Designing a nanobody against the SIN-3 PAH domain

The target is the PAH domain of paired amphipathic helix protein sin-3 from Caenorhabditis elegans: GPPRVDEALAYLRVIKSTFSSDVPVYHRFLEIMKDFRAQRIETPDVIEQVAELLYDSPELVLGFNTFLPTG

The starting nanobody, numbered sequentially rather than by an antibody scheme, is: EVQVVESGGGLVQPGGSLRLSCAASGFSFAENVFAVGWYRQAPGNQHERVAIIFRSGRTYYPDSVKGRFTISRDNAKNTGYLQMNSLKSEDTAVYYCATLFLTDSGLLAYYWGQGTQVTVSS

Co-folded model of the target and the binder:
Amino acid sequence: GPPRVDEALAYLRVIKSTFSSDVPVYHRFLEIMKDFRAQRIETPDVIEQVAELLYDSPELVLGFNTFLPTG
Amino acid sequence: EVQVVESGGGLVQPGGSLRLSCAASGFSFAENVFAVGWYRQAPGNQHERVAIIFRSGRTYYPDSVKGRFTISRDNAKNTGYLQMNSLKSEDTAVYYCATLFLTDSGLLAYYWGQGTQVTVSS
Repeated sequence: GPPRVDEALAYLRVIKSTFSSDVPVYHRFLEIMKDFRAQRIETPDVIEQVAELLYDSPELVLGFNTFLPTG
Repeated sequence: EVQVVESGGGLVQPGGSLRLSCAASGFSFAENVFAVGWYRQAPGNQHERVAIIFRSGRTYYPDSVKGRFTISRDNAKNTGYLQMNSLKSEDTAVYYCATLFLTDSGLLAYYWGQGTQVTVSS
């Protein structure tokens, strides 16, 4: 697939494996993603929710860049 | 152009207090800074996060400093703070401020300061 789609899928695999033992965090991440893709929440709100959810994993917070609009 | 600068370190006796400041320039705290974190590194140790505050106001602390350290942010002054009370010799370290920041190009990045030395010694 396109490079951004492949990068996003790789990130999601890392999220899933990282939180395989912490199902509520993984499910919350998927809920945030569903809301963002459906445009129910905007970019500043999704960043805030992801940054708070993943606060112990700065590399995963930065990896979220793959889902943000490029400027 | 975008800069983060720590200040407020120094030499203090055990049981004393210090207030560290993290001043930002070149961007707006209210709009672009989603988190401010304080980290420390003592010789021979890895970095340890000692506090983080989000734009929502939510905070997190490790057990090693909980109840003694308080992080805050003043969006109007583009400044984060770490109030450090009841200091112990094991708090001796270089303290770094890191900000989670949304660039004008729409990408998240961390900006780190150069660090400020805190020494707790009798």

All structures and binding effects here come from computation, not experiment.

Is the L107R variant predicted to bind the target more tightly than the starting design?

Result: Yes, more tightly. In the binder's CDR3, L107 rests against target N65, whereas R107 hydrogen bonds to the backbone of target N65, L68 and P69. Arginine's long reach and polar tip probably suit the carbonyls exposed where this helix gives way to a loop. The change is kept.

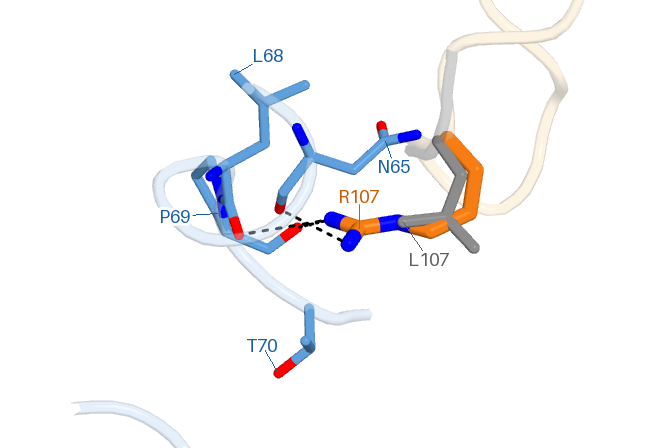
L107R near target N65, L68, P69 and T70, with the old side chain gray, the new one orange and target residues blue. The close-ups each come from a single predicted structure, whose polar contacts are dashed; the discussion ignores those that don't recur across predictions.

With F34Y, R55S and Y60D, is the candidate modelled as a stronger or a weaker binder than the best design so far?

Result: A stronger binder. In CDR1, Y34 keeps phenylalanine's packing against target P44, I47 and E48. In CDR2, S55 hydrogen bonds to target E48, which arginine only grazed, and D60 adds a hydrogen bond to target Y55 while still lying against it. Binder I52 also gains contact with that tyrosine. All three changes carry forward, though this comparison cannot divide the credit.

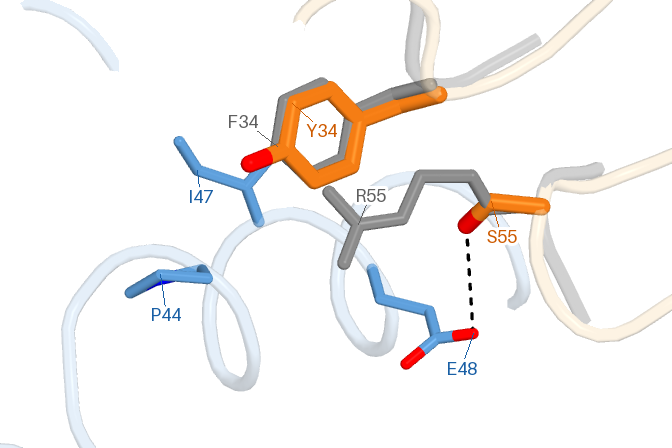
F34Y and R55S near target P44, I47 and E48.

Do Y34F, F54L, A109R and Y110L make a poorer predicted binder than the best design so far?

Result: Yes, a far poorer one. In CDR2, F54 lies across target A51, E52 and Y55, but L54 meets E48 instead. In CDR3, L110 trades tyrosine's contact with target V61 for E59. Binder F34 loses target E48, and position 109 remains marginal. Removing aromatic rings plausibly spoils the fit, but no change is isolated.

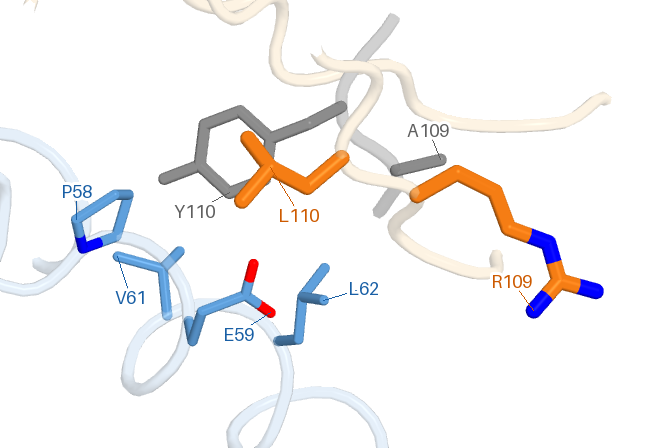
Y110L and A109R near target P58, E59, V61 and L62.

Relative to the best design so far, would S56K, D104E, R107S and Y110L be expected to raise or lower binding?

Result: Lower it, most likely. Binder K56 gains a salt bridge with target E48 but gives up serine's hydrogen bonds to E48 and E52. The short S107 loses the bonds to the target backbone, L110 retains only target L62, and position 104 makes no lasting contact. The new charge pair apparently cannot cover these losses.

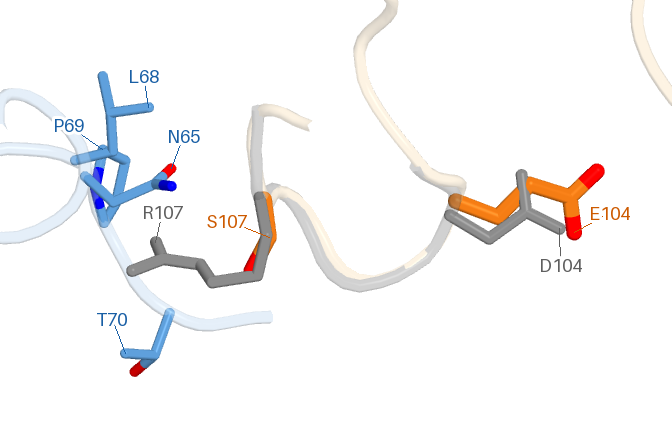
R107S and D104E near target N65, L68, P69 and T70.

Is a candidate with F54L, D60L and Y110L computed to bind more tightly than the best design so far?

Result: No, less tightly. Binder L54 loses target A51 and Y55, and L110 loses target V61. Binder L60 still touches target Y55, but its hydrocarbon side chain cannot hydrogen bond. A looser hold on that tyrosine may be part of the cost.

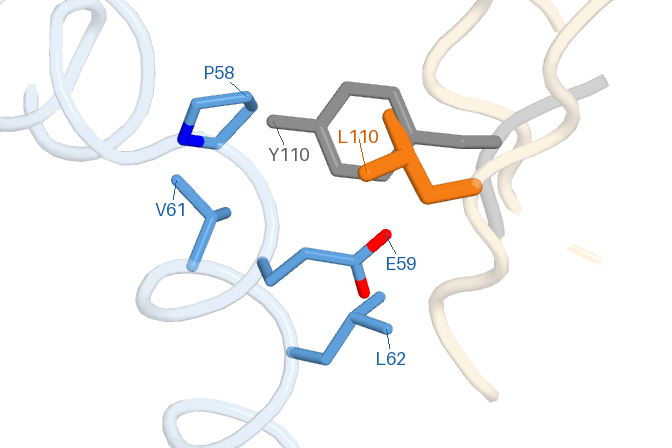
Y110L near target P58, E59, V61 and L62.

Which better describes the E31D variant in the predictions: stronger than the best design so far, or weaker?

Result: Neither; it is predicted to bind about equally. Neither acid at this CDR1 position makes lasting contact with the target. Binder R107 loses its bonds to target L68 and P69 without evident cost, so those bonds should not be overvalued. The change is not adopted here.

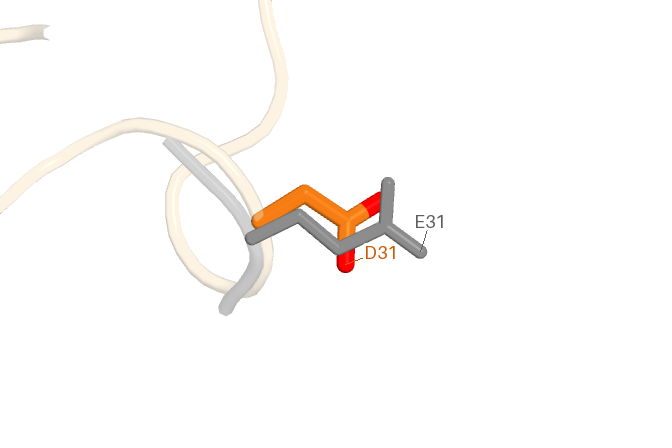
E31D, with no target residue close enough to be drawn.

Is the R107L variant predicted to be a poorer binder than the best design so far?

Result: Yes, a poorer binder. Leucine still rests on target N65, but its side chain cannot bond to the backbone there or at L68 and P69. A new backbone hydrogen bond from binder S105 to target T70 apparently does not compensate. This reversal agrees with the first comparison, and arginine stays.

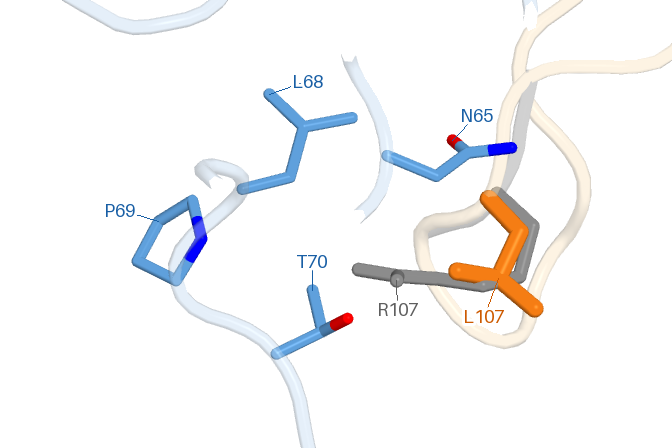
R107L near target N65, L68, P69 and T70.

Would D60L, R107L and Y110L be expected to raise or lower binding compared with the best design so far?

Result: Lower it, most likely by a lot. The leucines remove binder D60's hydrogen bond to target Y55, R107's bonds to the target backbone and Y110's contact with target V61. Binder F54 also slips off target Y55. Hydrophobic contact alone seems a poor substitute for these interactions.

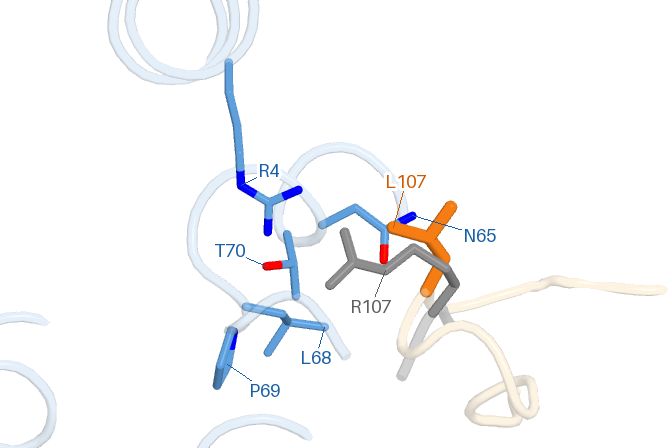
R107L near target R4, N65, L68, P69 and T70.

With Y34F, R58Y and L108W, is modelled binding tighter than for the best design so far?

Result: No, far less tight. Beforehand, binder R58 forms a salt bridge with target E52, and L108 nestles against target I47 and L68 while its backbone bonds to N65. The candidate cannot be placed reliably on the target, so its contacts are unknown. Tryptophan may be too bulky at 108, but that is conjecture.

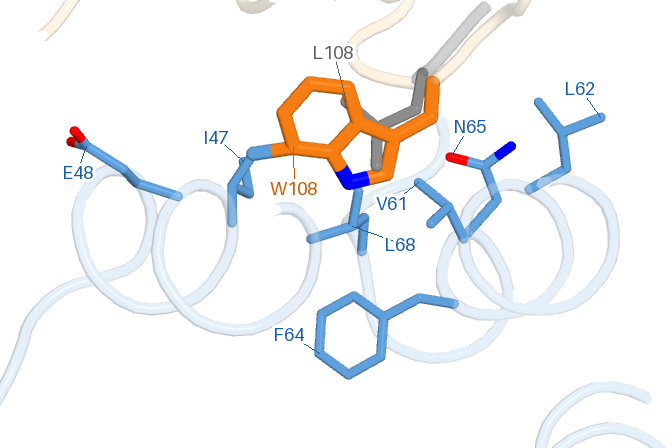
L108W near target I47, E48, V61, L62, F64, N65 and L68.

Do Y34K, D60I, A109M and Y110V give a stronger or a weaker predicted binder than the best design so far?

Result: A much weaker one. Binder K34 keeps only target I47, I60 leaves target Y55 for E52, V110 loses target V61, and M109 merely brushes target L62. The whole nanobody shifts, perhaps because supports in all three CDRs are weakened together.

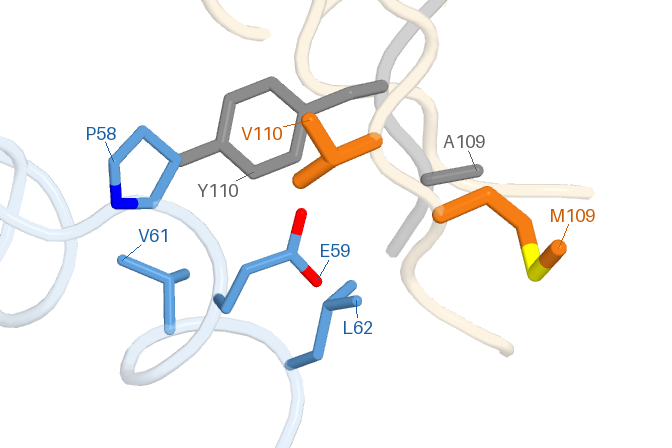
Y110V and A109M near target P58, E59, V61 and L62.

Is the Y34F variant computed to be a poorer binder than the best design so far?

Result: Yes, a poorer binder. Both rings lie against target P44, I47 and E48, so the contacts do not explain the difference. This single change does show a predicted preference for tyrosine, whose hydroxyl may be more comfortable beside the target's acidic E48.

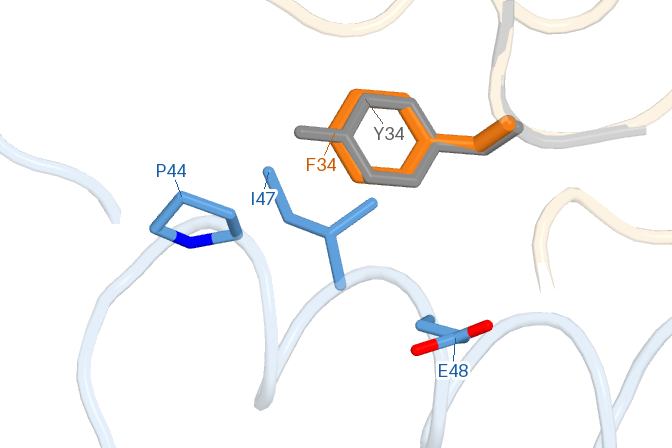
Y34F near target P44, I47 and E48.

Relative to the best design so far, would S55K, D104S and R107L be expected to raise or lower binding?

Result: Neither; binding would likely stay about the same. Binder K55 rests against target E48 in place of serine's hydrogen bond, S104 makes no lasting contact, and L107 loses the bonds to the target backbone. Since R107L alone is unfavorable, the other changes seem to offset it, possibly by making the binder less negative near an acidic surface. None is kept.

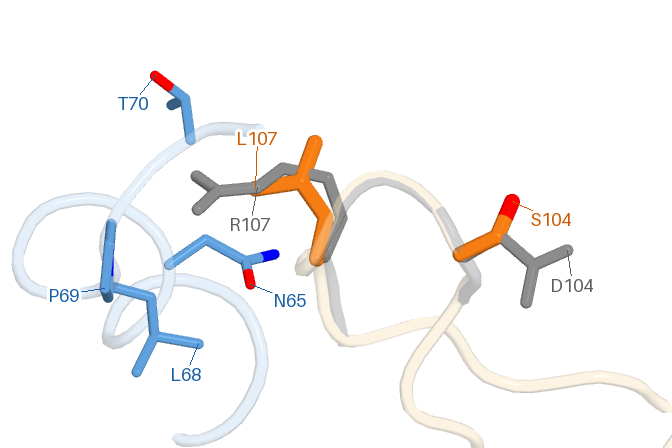
R107L and D104S near target N65, L68, P69 and T70.

Is the F54I variant predicted to bind more tightly than the best design so far?

Result: No, far less tightly. Isoleucine touches target E48 and E52 but abandons A51 and Y55, and binder S56 loses its hydrogen bond to target E52. Both side chains are hydrophobic, so shape probably matters: a flat ring can span this helix face in a way that a short, branched chain cannot.

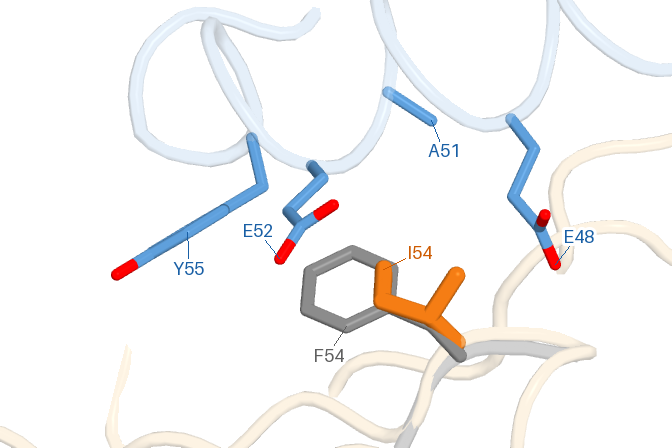
F54I near target E48, A51, E52 and Y55.

With A30S, E31D, F101R and T103G, is the candidate modelled as stronger or weaker than the best design so far?

Result: Slightly stronger. None of these CDR1 and CDR3 positions touches the target consistently, before or after, so the contacts leave the small gain unexplained. An effect on loop shape or overall charge is possible. All four changes carry forward.

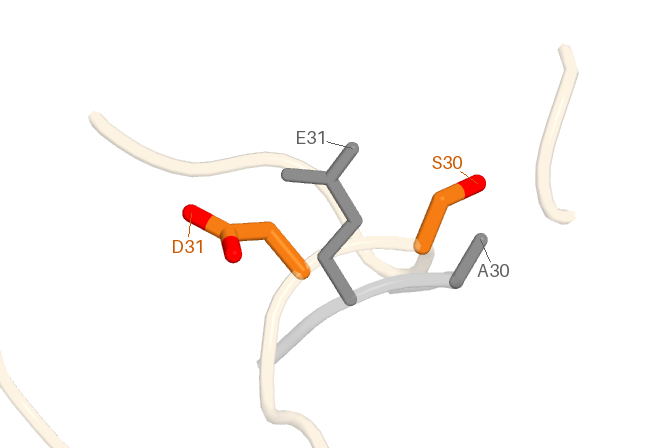
A30S and E31D, with no target residue close enough to be drawn.

Do S56D, R107L and Y110L make a poorer predicted binder than the best design so far?

Result: Yes, a far poorer one. Binder S56 hydrogen bonds to target E48 and E52, whereas D56 loses those bonds and puts a negative charge beside E48. Binder L107 gains packing but forfeits the bonds to the target backbone, and L110 still meets target P58 and L62. Charge repulsion probably adds to the cost of losing arginine.

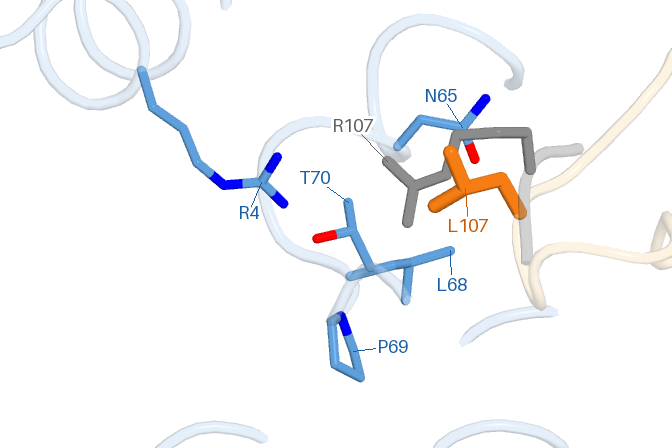
R107L near target R4, N65, L68, P69 and T70.

Would Y110H be expected to raise or lower binding relative to the best design so far?

Result: Lower it, most likely. Histidine touches target P58 and L62 just as tyrosine does, so no lost contact accounts for the drop. Its smaller, more polar ring may cover this hydrophobic patch less well.

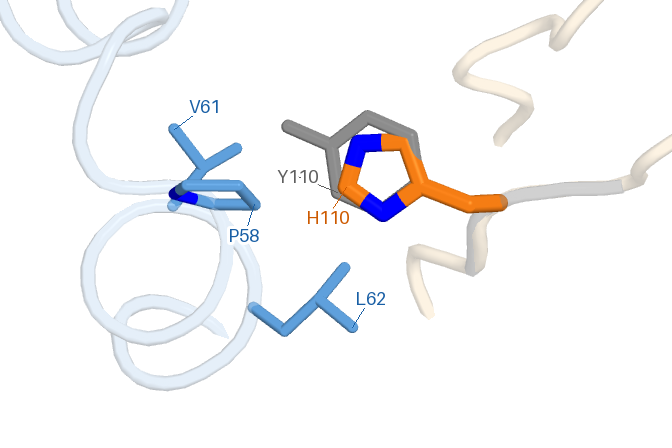
Y110H near target P58, V61 and L62.

Is a candidate with Y34F, R58N and G106I computed to bind more tightly than the best design so far?

Result: No, less tightly. Binder N58 hydrogen bonds to target E52, which R58 now only grazes, and I106 gains packing against target P69. Binder F34 keeps tyrosine's partners, while L108 trades target L68 for V61. Y34F is unfavorable alone and may outweigh the new contacts, leaving the value of the other changes uncertain.

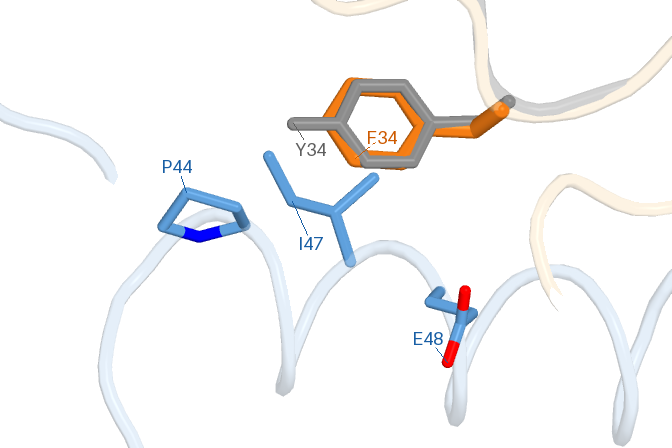
Y34F near target P44, I47 and E48.

Which better describes the modelled L102R variant: a stronger binder than the best design so far, or a weaker one?

Result: Neither; predicted binding is about equivalent. In CDR3, L102 rests on target I47, whereas R102 bonds to the backbone of target P69. Meanwhile binder R107 loses its bonds to target N65, L68 and P69. The arginines may compete for the same stretch of backbone, and leucine stays.

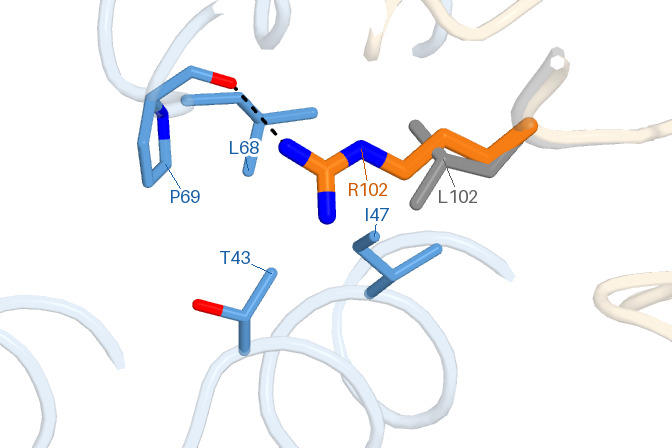
L102R near target T43, I47, L68 and P69.

With A35S, S56D, G103L and Y110L, is the candidate predicted to be a poorer binder than the best design so far?

Result: Yes, far poorer. Binder D56 exchanges hydrogen bonds for a like charge near target E48 and E52, and binder Y34 and S55 both lose hold of target E48. Binder L110 adds target E59 to its contacts, while positions 35 and 103 make none that last. Repulsion is again a plausible cause, although S56D is never tested apart from Y110L.

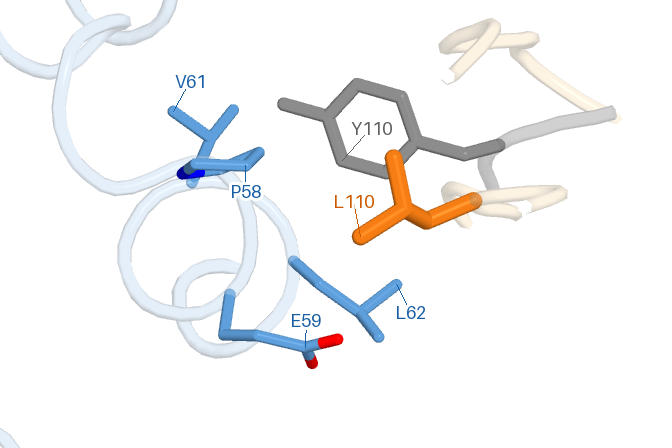
Y110L near target P58, E59, V61 and L62.

The best design overall carries A30S, E31D, F34Y, R55S, Y60D, F101R, T103G and L107R. It is predicted to bind far better than the start, through a confidently modelled interface.

Its sequence is: EVQVVESGGGLVQPGGSLRLSCAASGFSFSDNVYAVGWYRQAPGNQHERVAIIFSSGRTDYPDSVKGRFTISRDNAKNTGYLQMNSLKSEDTAVYYCATLRLGDSGRLAYYWGQGTQVTVSS

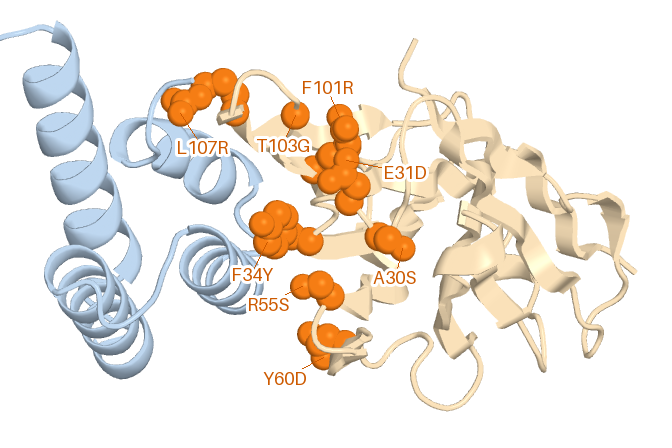
The final complex, with the target pale blue, the binder pale orange and side chains that differ from the start as orange spheres.

Against this target, the predictions favor aromatic side chains at binder positions 34, 54 and 110, each supported by a single change. Position 34 prefers tyrosine to phenylalanine against target P44, I47 and E48. Position 54 strongly prefers phenylalanine to isoleucine over target E52 and Y55. Position 110 prefers tyrosine to histidine on target P58 and L62. Binder L100 and L108 add hydrophobic contact with target V61, I47 and L68, though neither is varied alone, while L102 tolerates arginine.

Around this core, the predictions favor well-placed hydrogen bonds. Arginine at binder position 107 reaches the backbone of target N65, L68 and P69. Serines at 55 and 56 engage the acidic patch at target E48 and E52, and aspartate at 60 bonds to target Y55, although the evidence for these three comes only from combined changes.

The predictions argue against replacing the rings at 54 or 110 with aliphatic side chains and, less certainly, against a negative charge at 56 or a bulky residue at 108. Extra contacts alone are no sign of progress: every candidate in which binder framework residue Y39 gains contact with target Y55 and P58 is predicted to bind less well.